Side-chain swaps in a nanobody against an HPr domain-containing protein

Our target is an HPr domain-containing protein from Lactobacillaceae: MKTIGFPLHEEITAIDEASALQRICQRHTSKATIRVRDIEINPREQVELATLGNYGGKFIRVVTDGPDEAQLATAIHQQLVKDKYCDY

Our starting nanobody, numbered sequentially along its chain, is: EVQLVESGGGVVQPGGSLRLSCAASGFTSSNYDNYWYRQAAGIERELIATILFNGKIDYVDSVKGRFTISRDNSENTMYLQMNSLRAEDTGLYYCARLDLRRRLHTYWGQGTLVTVSS

Backbone model:
Amino acid sequence: MKTIGFPLHEEITAIDEASALQRICQRHTSKATIRVRDIEINPREQVELATLGNYGGKFIRVVTDGPDEAQLATAIHQQLVKDKYCDY
Amino acid sequence: EVQLVESGGGVVQPGGSLRLSCAASGFTSSNYDNYWYRQAAGIERELIATILFNGKIDYVDSVKGRFTISRDNSENTMYLQMNSLRAEDTGLYYCARLDLRRRLHTYWGQGTLVTVSS
């Protein structure tokens, strides 16, 4: 199990980005979840990912579990930076 | 017993306007994100507008400036005002709600058809 954590930007727009994260998750065998406050978000579900717009400036964790968990965690993080959810 | 019902769809000429409504009933919490989706034939369902529970409103670029999402707090009804309609806006329009309680769950309406015919 691999966990990486970082703060979200204060202002994020999550409406357009689910297909890229979905594609990344589909290319890996490990499972992924995004945790914020008391909820767990499935990054494959566009409607769940859009709820991150409620949590601008909050700390999130990407949790991956499986054979390629480290590669998946890195790929999700890089995509979130690309999509302007976070700086680094 | 939870129900979302869309209405207001119809046939309109390009450049025309329609206002869709989504009436919600049976919901017992205020912790819902609210969405409009659309689906054209042969395409996956597309999220087009949101009102999140914190009040944040967002639109996909293709409808920005033309569509306006809103809600009526007293009647638990959400609206989508669609202006400057184009042929590519034709499709089945769904409202949806995400329950942000510990088990995230999405509720869907049955859809209302919008046809923009030339």

Every structure and every effect on binding here is computed, not measured.

We begin with a nanobody mutant that has methionine in place of Tyr35 and proline in place of Arg103. The pair is predicted to be beneficial. In CDR1, Met35 still rests on the target's Val47, though it gives up the tyrosine's hydrogen bond to that residue's backbone. Position 103, in CDR3, has no steady contact before or after, but its neighbour Arg102 now meets target Asp38 and Ile39 and bonds to the Asp38 backbone, perhaps because proline reshapes the loop. Both swaps carry forward into the parent, our best design so far.

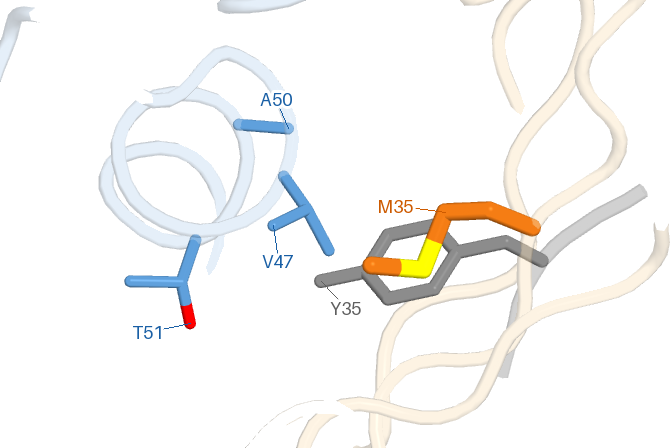
Methionine in place of Tyr35, with the old side chain gray, the new one orange, and target Val47, Ala50 and Thr51 blue. Each close-up shows one of several predicted models, with close polar atoms joined by dashes; the text goes by what most predictions agree on, which may be fewer bonds.

Now take serine in place of Lys56, serine in place of Leu98 and tryptophan in place of Leu104. Predicted binding is far weaker. In the parent, Lys56 in CDR2 hydrogen-bonds to the backbone of target Ile12, while the two CDR3 leucines cover target Ile39, Ile41, Val47, Glu48 and Thr51. Shrinking one leucine and enlarging the other may spoil that fit, but the mutant has no reliable pose to inspect.

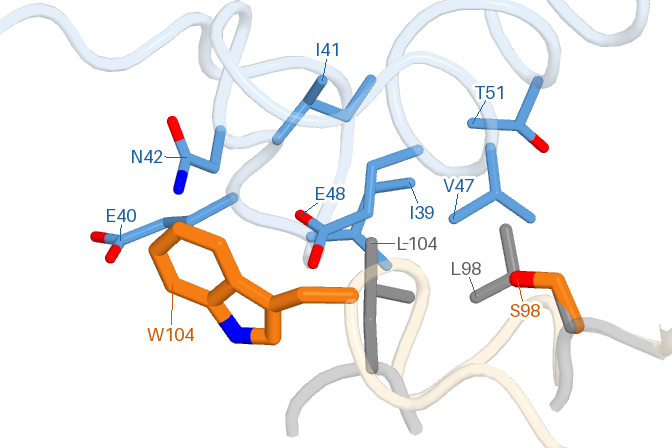
Tryptophan in place of Leu104 and serine in place of Leu98, overlaid on the parent's pose near target Ile41, Val47 and Glu48.

The next mutant has asparagine in place of Thr50 and tyrosine in place of Leu98. It is predicted to diminish binding sharply. Thr50, in CDR2, lies against target Ile15, and Leu98 against the target helix around Val47. Added polarity at one site or added bulk at the other could be responsible, though the new contacts are uncertain.

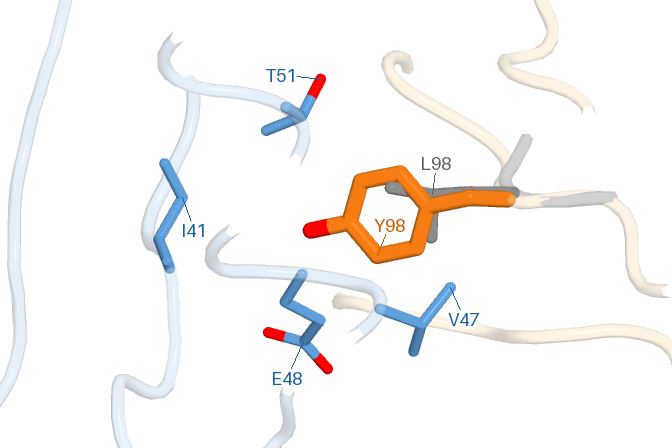
Tyrosine in place of Leu98, overlaid on the parent's pose near target Val47, Glu48 and Thr51.

With phenylalanine in place of Ser29, asparagine in place of Asp33 and arginine in place of Lys56, predicted binding is much weaker. In CDR1, Ser29 has no steady partner, but Asp33 hydrogen-bonds to the target's Thr51 and Asn54. The swaps at 33 and 56 look conservative, yet both alter a hydrogen-bonding group. No dependable complex emerges to show which swap matters.

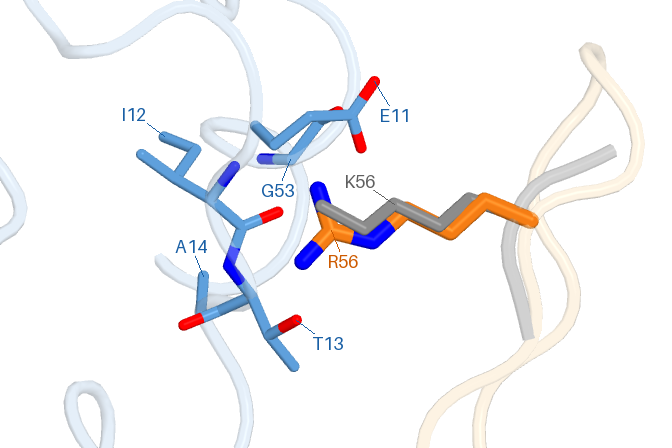
Arginine in place of Lys56, overlaid on the parent's pose near target Glu11, Ile12 and Gly53.

Next come alanine in place of Phe53 and leucine in place of Thr106. Together they are predicted to boost binding. Position 53, in CDR2, trades packing against target Asn54 for a hydrogen bond from its own backbone, so the ring appears dispensable. In CDR3, Leu106 keeps the contact with target Val47 and makes it more hydrophobic. Elsewhere, the binder's Asp58 gains bonds to the backbone of target Ala14 and Ile15, while its Tyr37 loses a bond to target Val47 and its Leu98 loses some packing. This mutant becomes the parent.

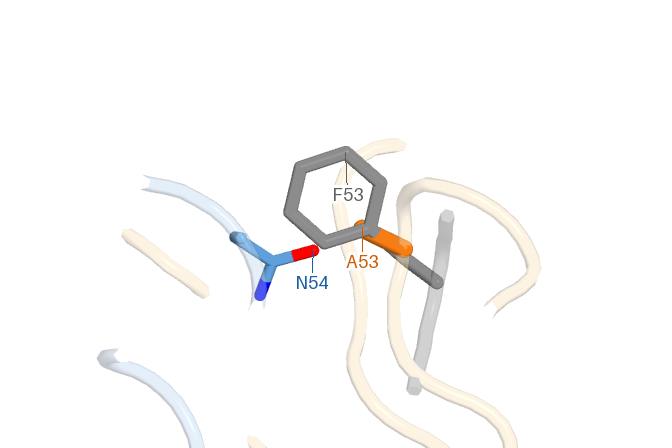
Alanine in place of Phe53, beside target Asn54.

Consider aspartate in place of the binder's Asn54, phenylalanine in place of Arg101 and isoleucine in place of Leu106. The combination is predicted to be strongly deleterious. The binder's Asn54 normally bonds to the backbone of target Gly53 and nestles against the target's own Asn54. An aspartate side chain cannot donate a hydrogen bond, which may matter here. However, the mutant cannot be placed reliably, and the other swaps alter residues near target Ile39 and Val47.

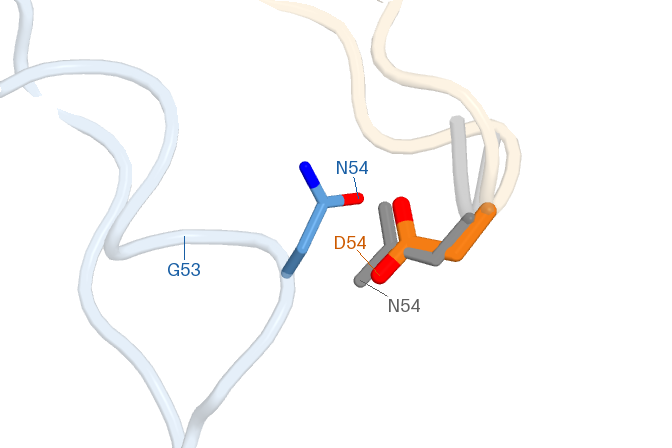
Aspartate in place of binder Asn54, overlaid on the parent's pose near target Gly53 and Asn54.

Another mutant carries leucine in place of Asp33 and asparagine in place of Tyr59. Its predicted binding is far weaker, and its position on the target is unresolved. Tyr59, in CDR2, only grazes target Ile15, so the likelier cause is that leucine cannot make the aspartate's hydrogen bonds to target Thr51 and Asn54.

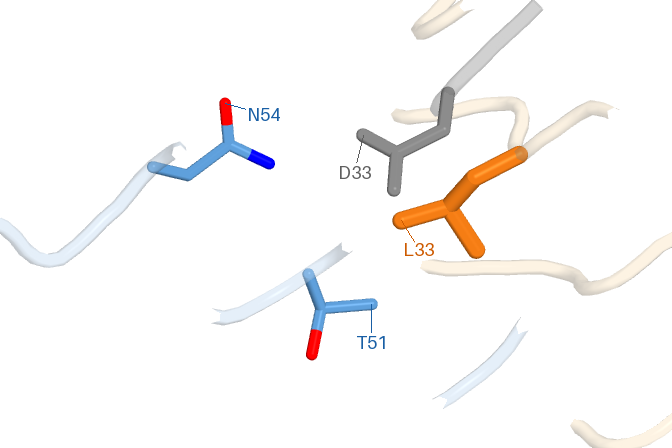
Leucine in place of Asp33, beside target Thr51 and Asn54.

What about tryptophan in place of Tyr59 and methionine in place of Leu100? These are predicted to be deleterious. The larger ring merely brushes target Ile15 and Asp16. In CDR3, Met100 settles against target Asn54, where leucine makes only a glancing contact, but the binder's Leu104 comes away from target Ile41. That hydrophobic loss may outweigh the gain.

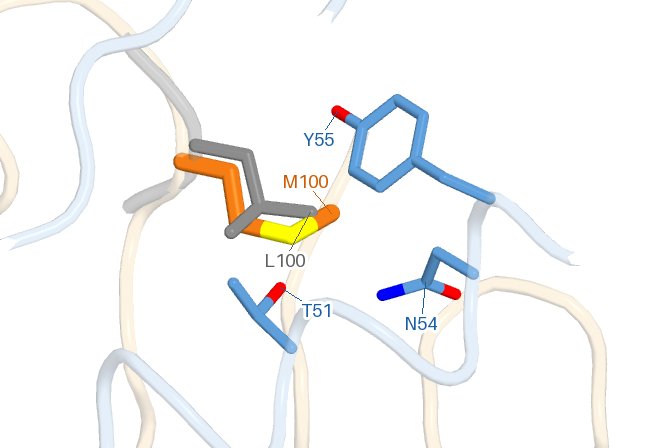
Methionine in place of Leu100, beside target Thr51, Asn54 and Tyr55.

In CDR2, aspartate in place of Lys56 and alanine in place of Asp58 are predicted to diminish binding greatly. In this parent Lys56 forms a salt bridge with target Glu11, which aspartate would be expected to repel. Alanine loses the bonds to the backbone of target Ala14 and Ile15 and hardly reaches that loop. The nanobody shifts, and its Leu52, Arg102 and Leu104 lose contacts too.

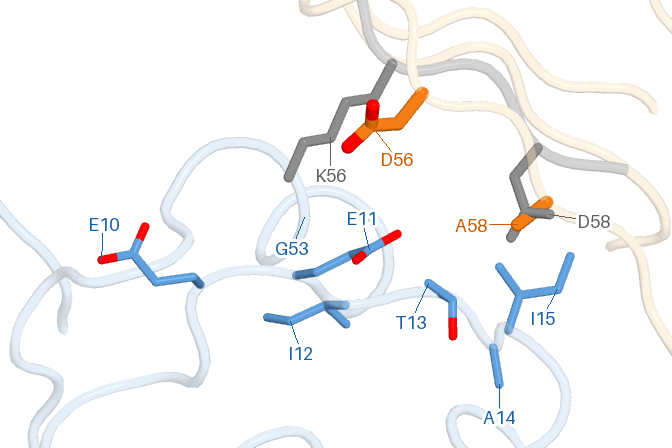
Alanine in place of Asp58 and aspartate in place of Lys56, near target Glu11, Thr13 and Ile15.

Now we have tyrosine in place of Met35 and threonine in place of Ile57. Predicted binding is much weaker. Tyrosine recovers its bond to the backbone of target Val47, and Thr57, in CDR2, just skims target Thr13. In CDR3, Arg102 gains contacts with target Asp38 and Ile39 while Leu104 leaves target Ile41. These mixed changes do not readily explain so large a drop.

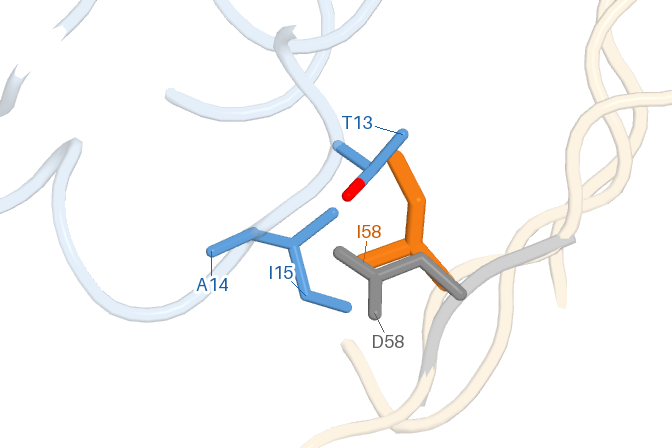
Isoleucine in place of Asp58, overlaid on the parent's pose near target Thr13, Ala14 and Ile15.



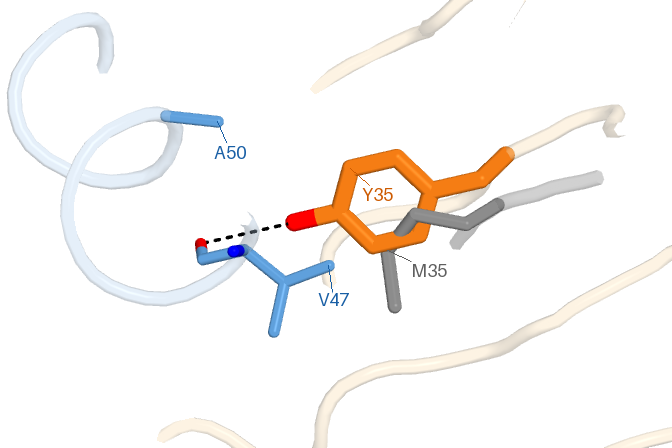
Tyrosine in place of Met35, beside target Val47 and Ala50.

Alongside that mutant, and made just before it from the same parent, is one with isoleucine in place of Asp58, isoleucine in place of Leu98 and glutamine in place of Arg101. It is predicted to be highly deleterious, with no trustworthy pose. Ile58 cannot keep the aspartate's hydrogen bonds, and its branching close to the backbone may fit poorly against target Thr13 and Ile15.

Histidine in place of Leu52, together with arginine in place of Ala53, gives far weaker predicted binding. Leu52 lies across target Gly53 and Asn54, and the backbone of Ala53 bonds to that same asparagine. A polar ring and a long charged chain might disturb this close approach of CDR2, although the mutant's arrangement is uncertain.

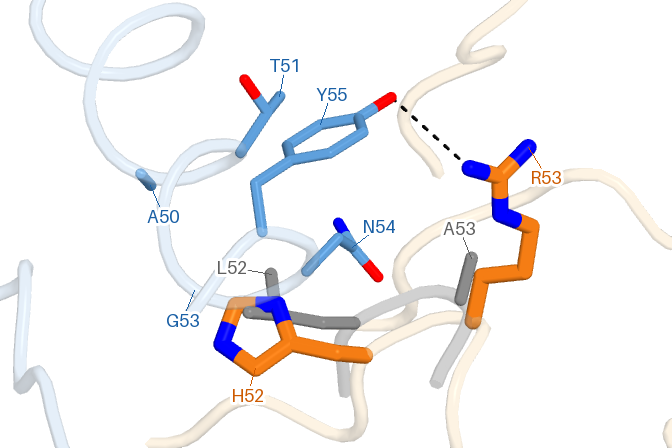
Histidine in place of Leu52 and arginine in place of Ala53, near target Gly53 and Asn54.

Then we have aspartate in place of Asn34, leucine in place of Asp58 and leucine in place of Asp99. Predicted binding is stronger. Leu58 gives up the hydrogen bonds to the target backbone but stays against target Thr13 and Ile15, where a nonpolar side chain plausibly suits. Positions 34 and 99 have no steady target contact, though they could act through loop shape, and Leu106 eases off target Val47. No single swap can take the credit, and all three pass into the new parent.

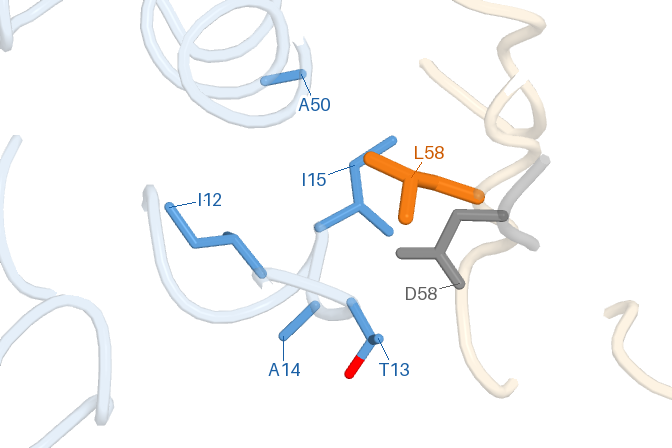
Leucine in place of Asp58, beside target Thr13, Ala14 and Ile15.

On that parent, take tyrosine in place of Met35, aspartate in place of Lys56 and threonine in place of Ile57. The set is predicted to be strongly deleterious. Tyrosine again bonds to target Val47, but Asp56 loses the lysine's bond to the backbone of target Ile12, and Thr57 finds no steady partner. The binder also loses packing from Leu47 onto target Ile15 and from CDR2 onto target Asn54, suggesting a broader loosening.

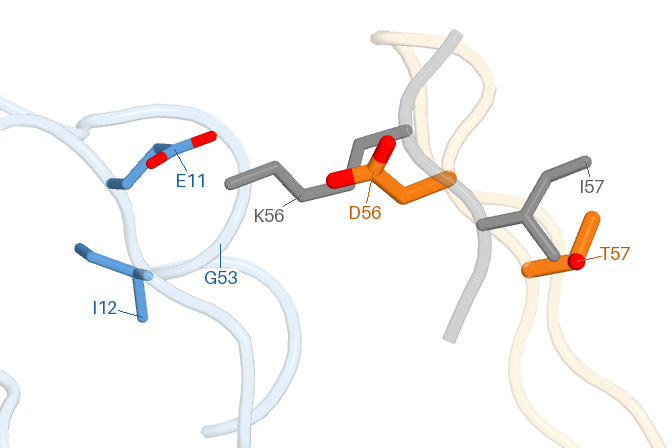
Aspartate in place of Lys56 and threonine in place of Ile57, near target Glu11, Ile12 and Gly53.

The next mutant combines asparagine in place of Asp33, tyrosine in place of Met35 and glycine in place of Arg102. It is predicted to diminish binding severely. Asn33 keeps the bonds to target Thr51 and Asn54, and tyrosine adds its usual bond. Glycine, however, removes the arginine's salt bridge with target Glu40 and may make CDR3 more flexible, either of which could contribute.

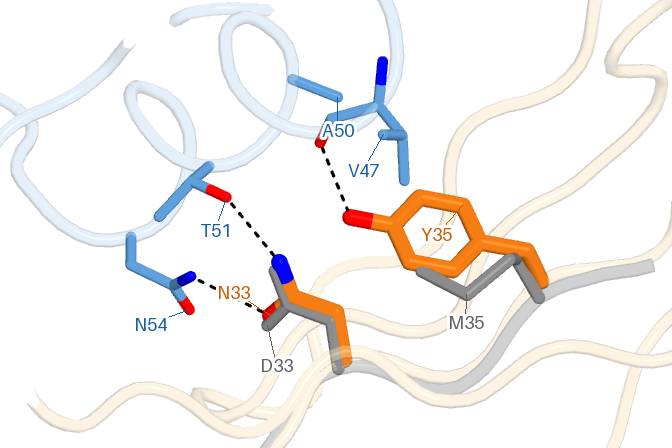
Asparagine in place of Asp33 and tyrosine in place of Met35, near target Val47, Thr51 and Asn54.

With tyrosine in place of Met35, valine in place of Leu58 and proline in place of Leu98, predicted binding is far weaker. There is no credible pose to read, but valine has less reach toward target Thr13 and Ile15. Leu98 now only brushes target Val47 and Thr51, so any harm from proline may come through the CDR3 backbone.

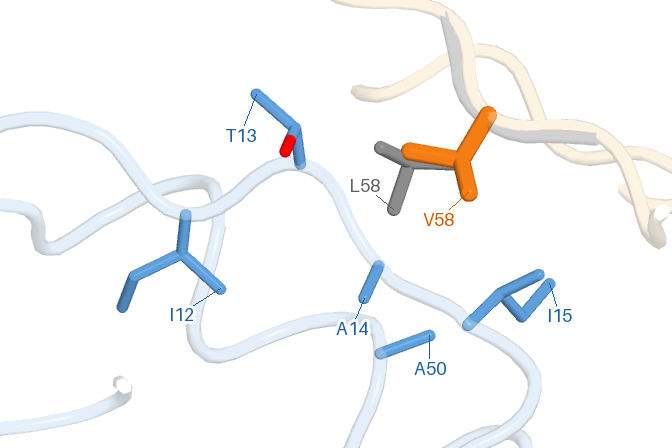
Valine in place of Leu58, overlaid on the parent's pose near target Thr13 and Ile15.

Now consider aspartate in place of Lys56, proline in place of Arg102 and lysine in place of Leu106. This mutant is predicted to be highly deleterious. It removes the side chains that bond to target Ile12 and Glu40, and puts a charge near the target's nonpolar Val47. Each is a plausible cost, but the modelled complex is too uncertain to show the new contacts.

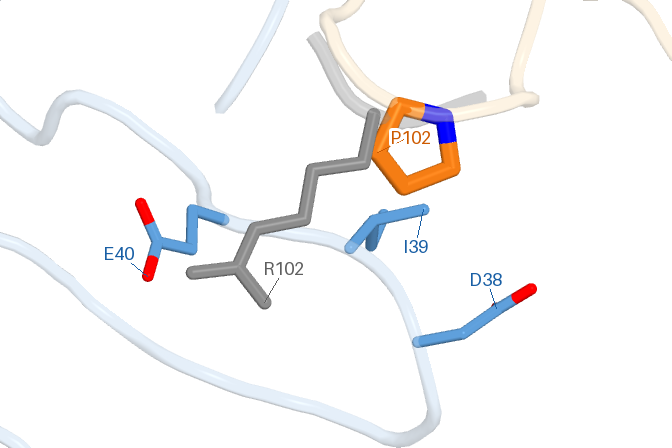
Proline in place of Arg102, overlaid on the parent's pose near target Asp38, Ile39 and Glu40.

Aspartate in place of Lys56, paired with alanine in place of Leu58, is predicted to diminish binding. The bond to target Ile12 disappears, and alanine scarcely reaches target Ile15. The framework residues Leu47 and Val60 also lose their hold on that isoleucine, which suggests that Leu58 helps maintain a hydrophobic cluster around it.

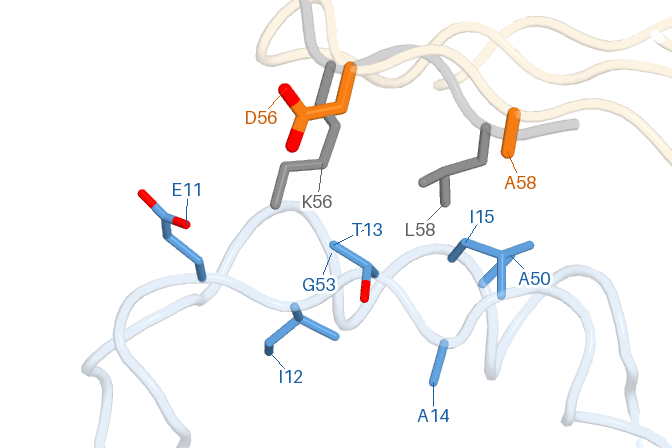
Alanine in place of Leu58 and aspartate in place of Lys56, near target Ile12, Thr13 and Ile15.

Take tyrosine in place of Met35, tyrosine in place of Leu58 and glutamine in place of Arg101. Predicted binding is much weaker. Tyr35 bonds to target Val47 as before, and position 101 still only grazes target Ile39. Tyr58 spreads over target Thr13, Ala14 and Ile15, but the binder's Leu47 and Val60 lose contact with Ile15, so the added rings may hold the framework away.

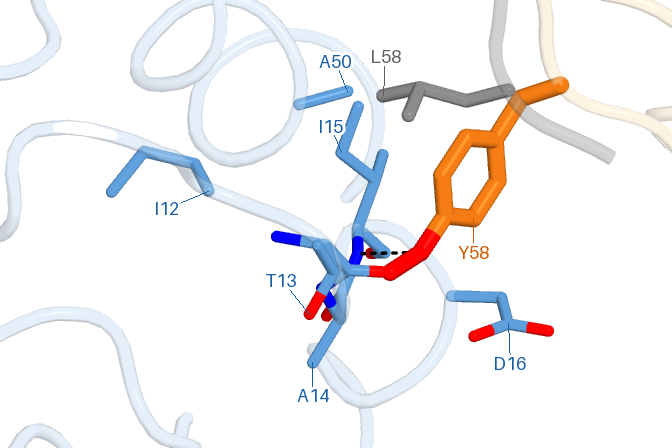
Tyrosine in place of Leu58, beside target Thr13, Ala14, Ile15 and Asp16.

The best design overall is therefore the parent carrying Asp34, Met35, Ala53, Leu58, Leu99, Pro103 and Leu106, whose modelled interface is confident and whose predicted binding is far stronger than the starting nanobody's: EVQLVESGGGVVQPGGSLRLSCAASGFTSSNYDDMWYRQAAGIERELIATILANGKILYVDSVKGRFTISRDNSENTMYLQMNSLRAEDTGLYYCARLLLRRPLHLYWGQGTLVTVSS

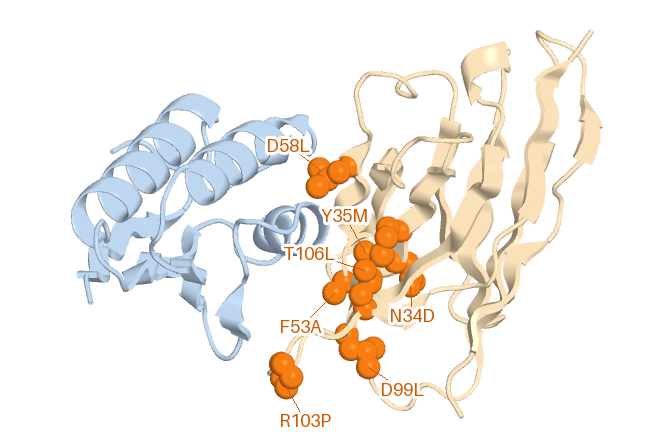
The final complex, with the target pale blue, the binder pale orange and the side chains that differ from the start as orange spheres.

So what does this target want? Because the swaps come in groups, each preference is an inference. The predictions favor nonpolar side chains on its hydrophobic patches: the binder's Leu47, Leu58 and Val60 around target Ile15, Met35 on target Val47, and Leu104 on target Ile39 and Ile41. Around those, they favor Asp33 bonding to target Thr51 and Asn54, Lys56 reaching target Glu11 or the Ile12 backbone, and Arg102 pairing with target Glu40. They also favor a close fit of the binder's Leu52, Ala53 and Asn54 against target Gly53 and Asn54.

The predictions disfavor combinations that put aspartate at binder position 56, remove Arg102, replace Leu98, or use alanine, valine, isoleucine or tyrosine at 58. Every mutant restoring Tyr35 is also predicted to bind far more weakly, even where it regains a hydrogen bond, so an extra bond alone is a poor reason to choose a side chain here.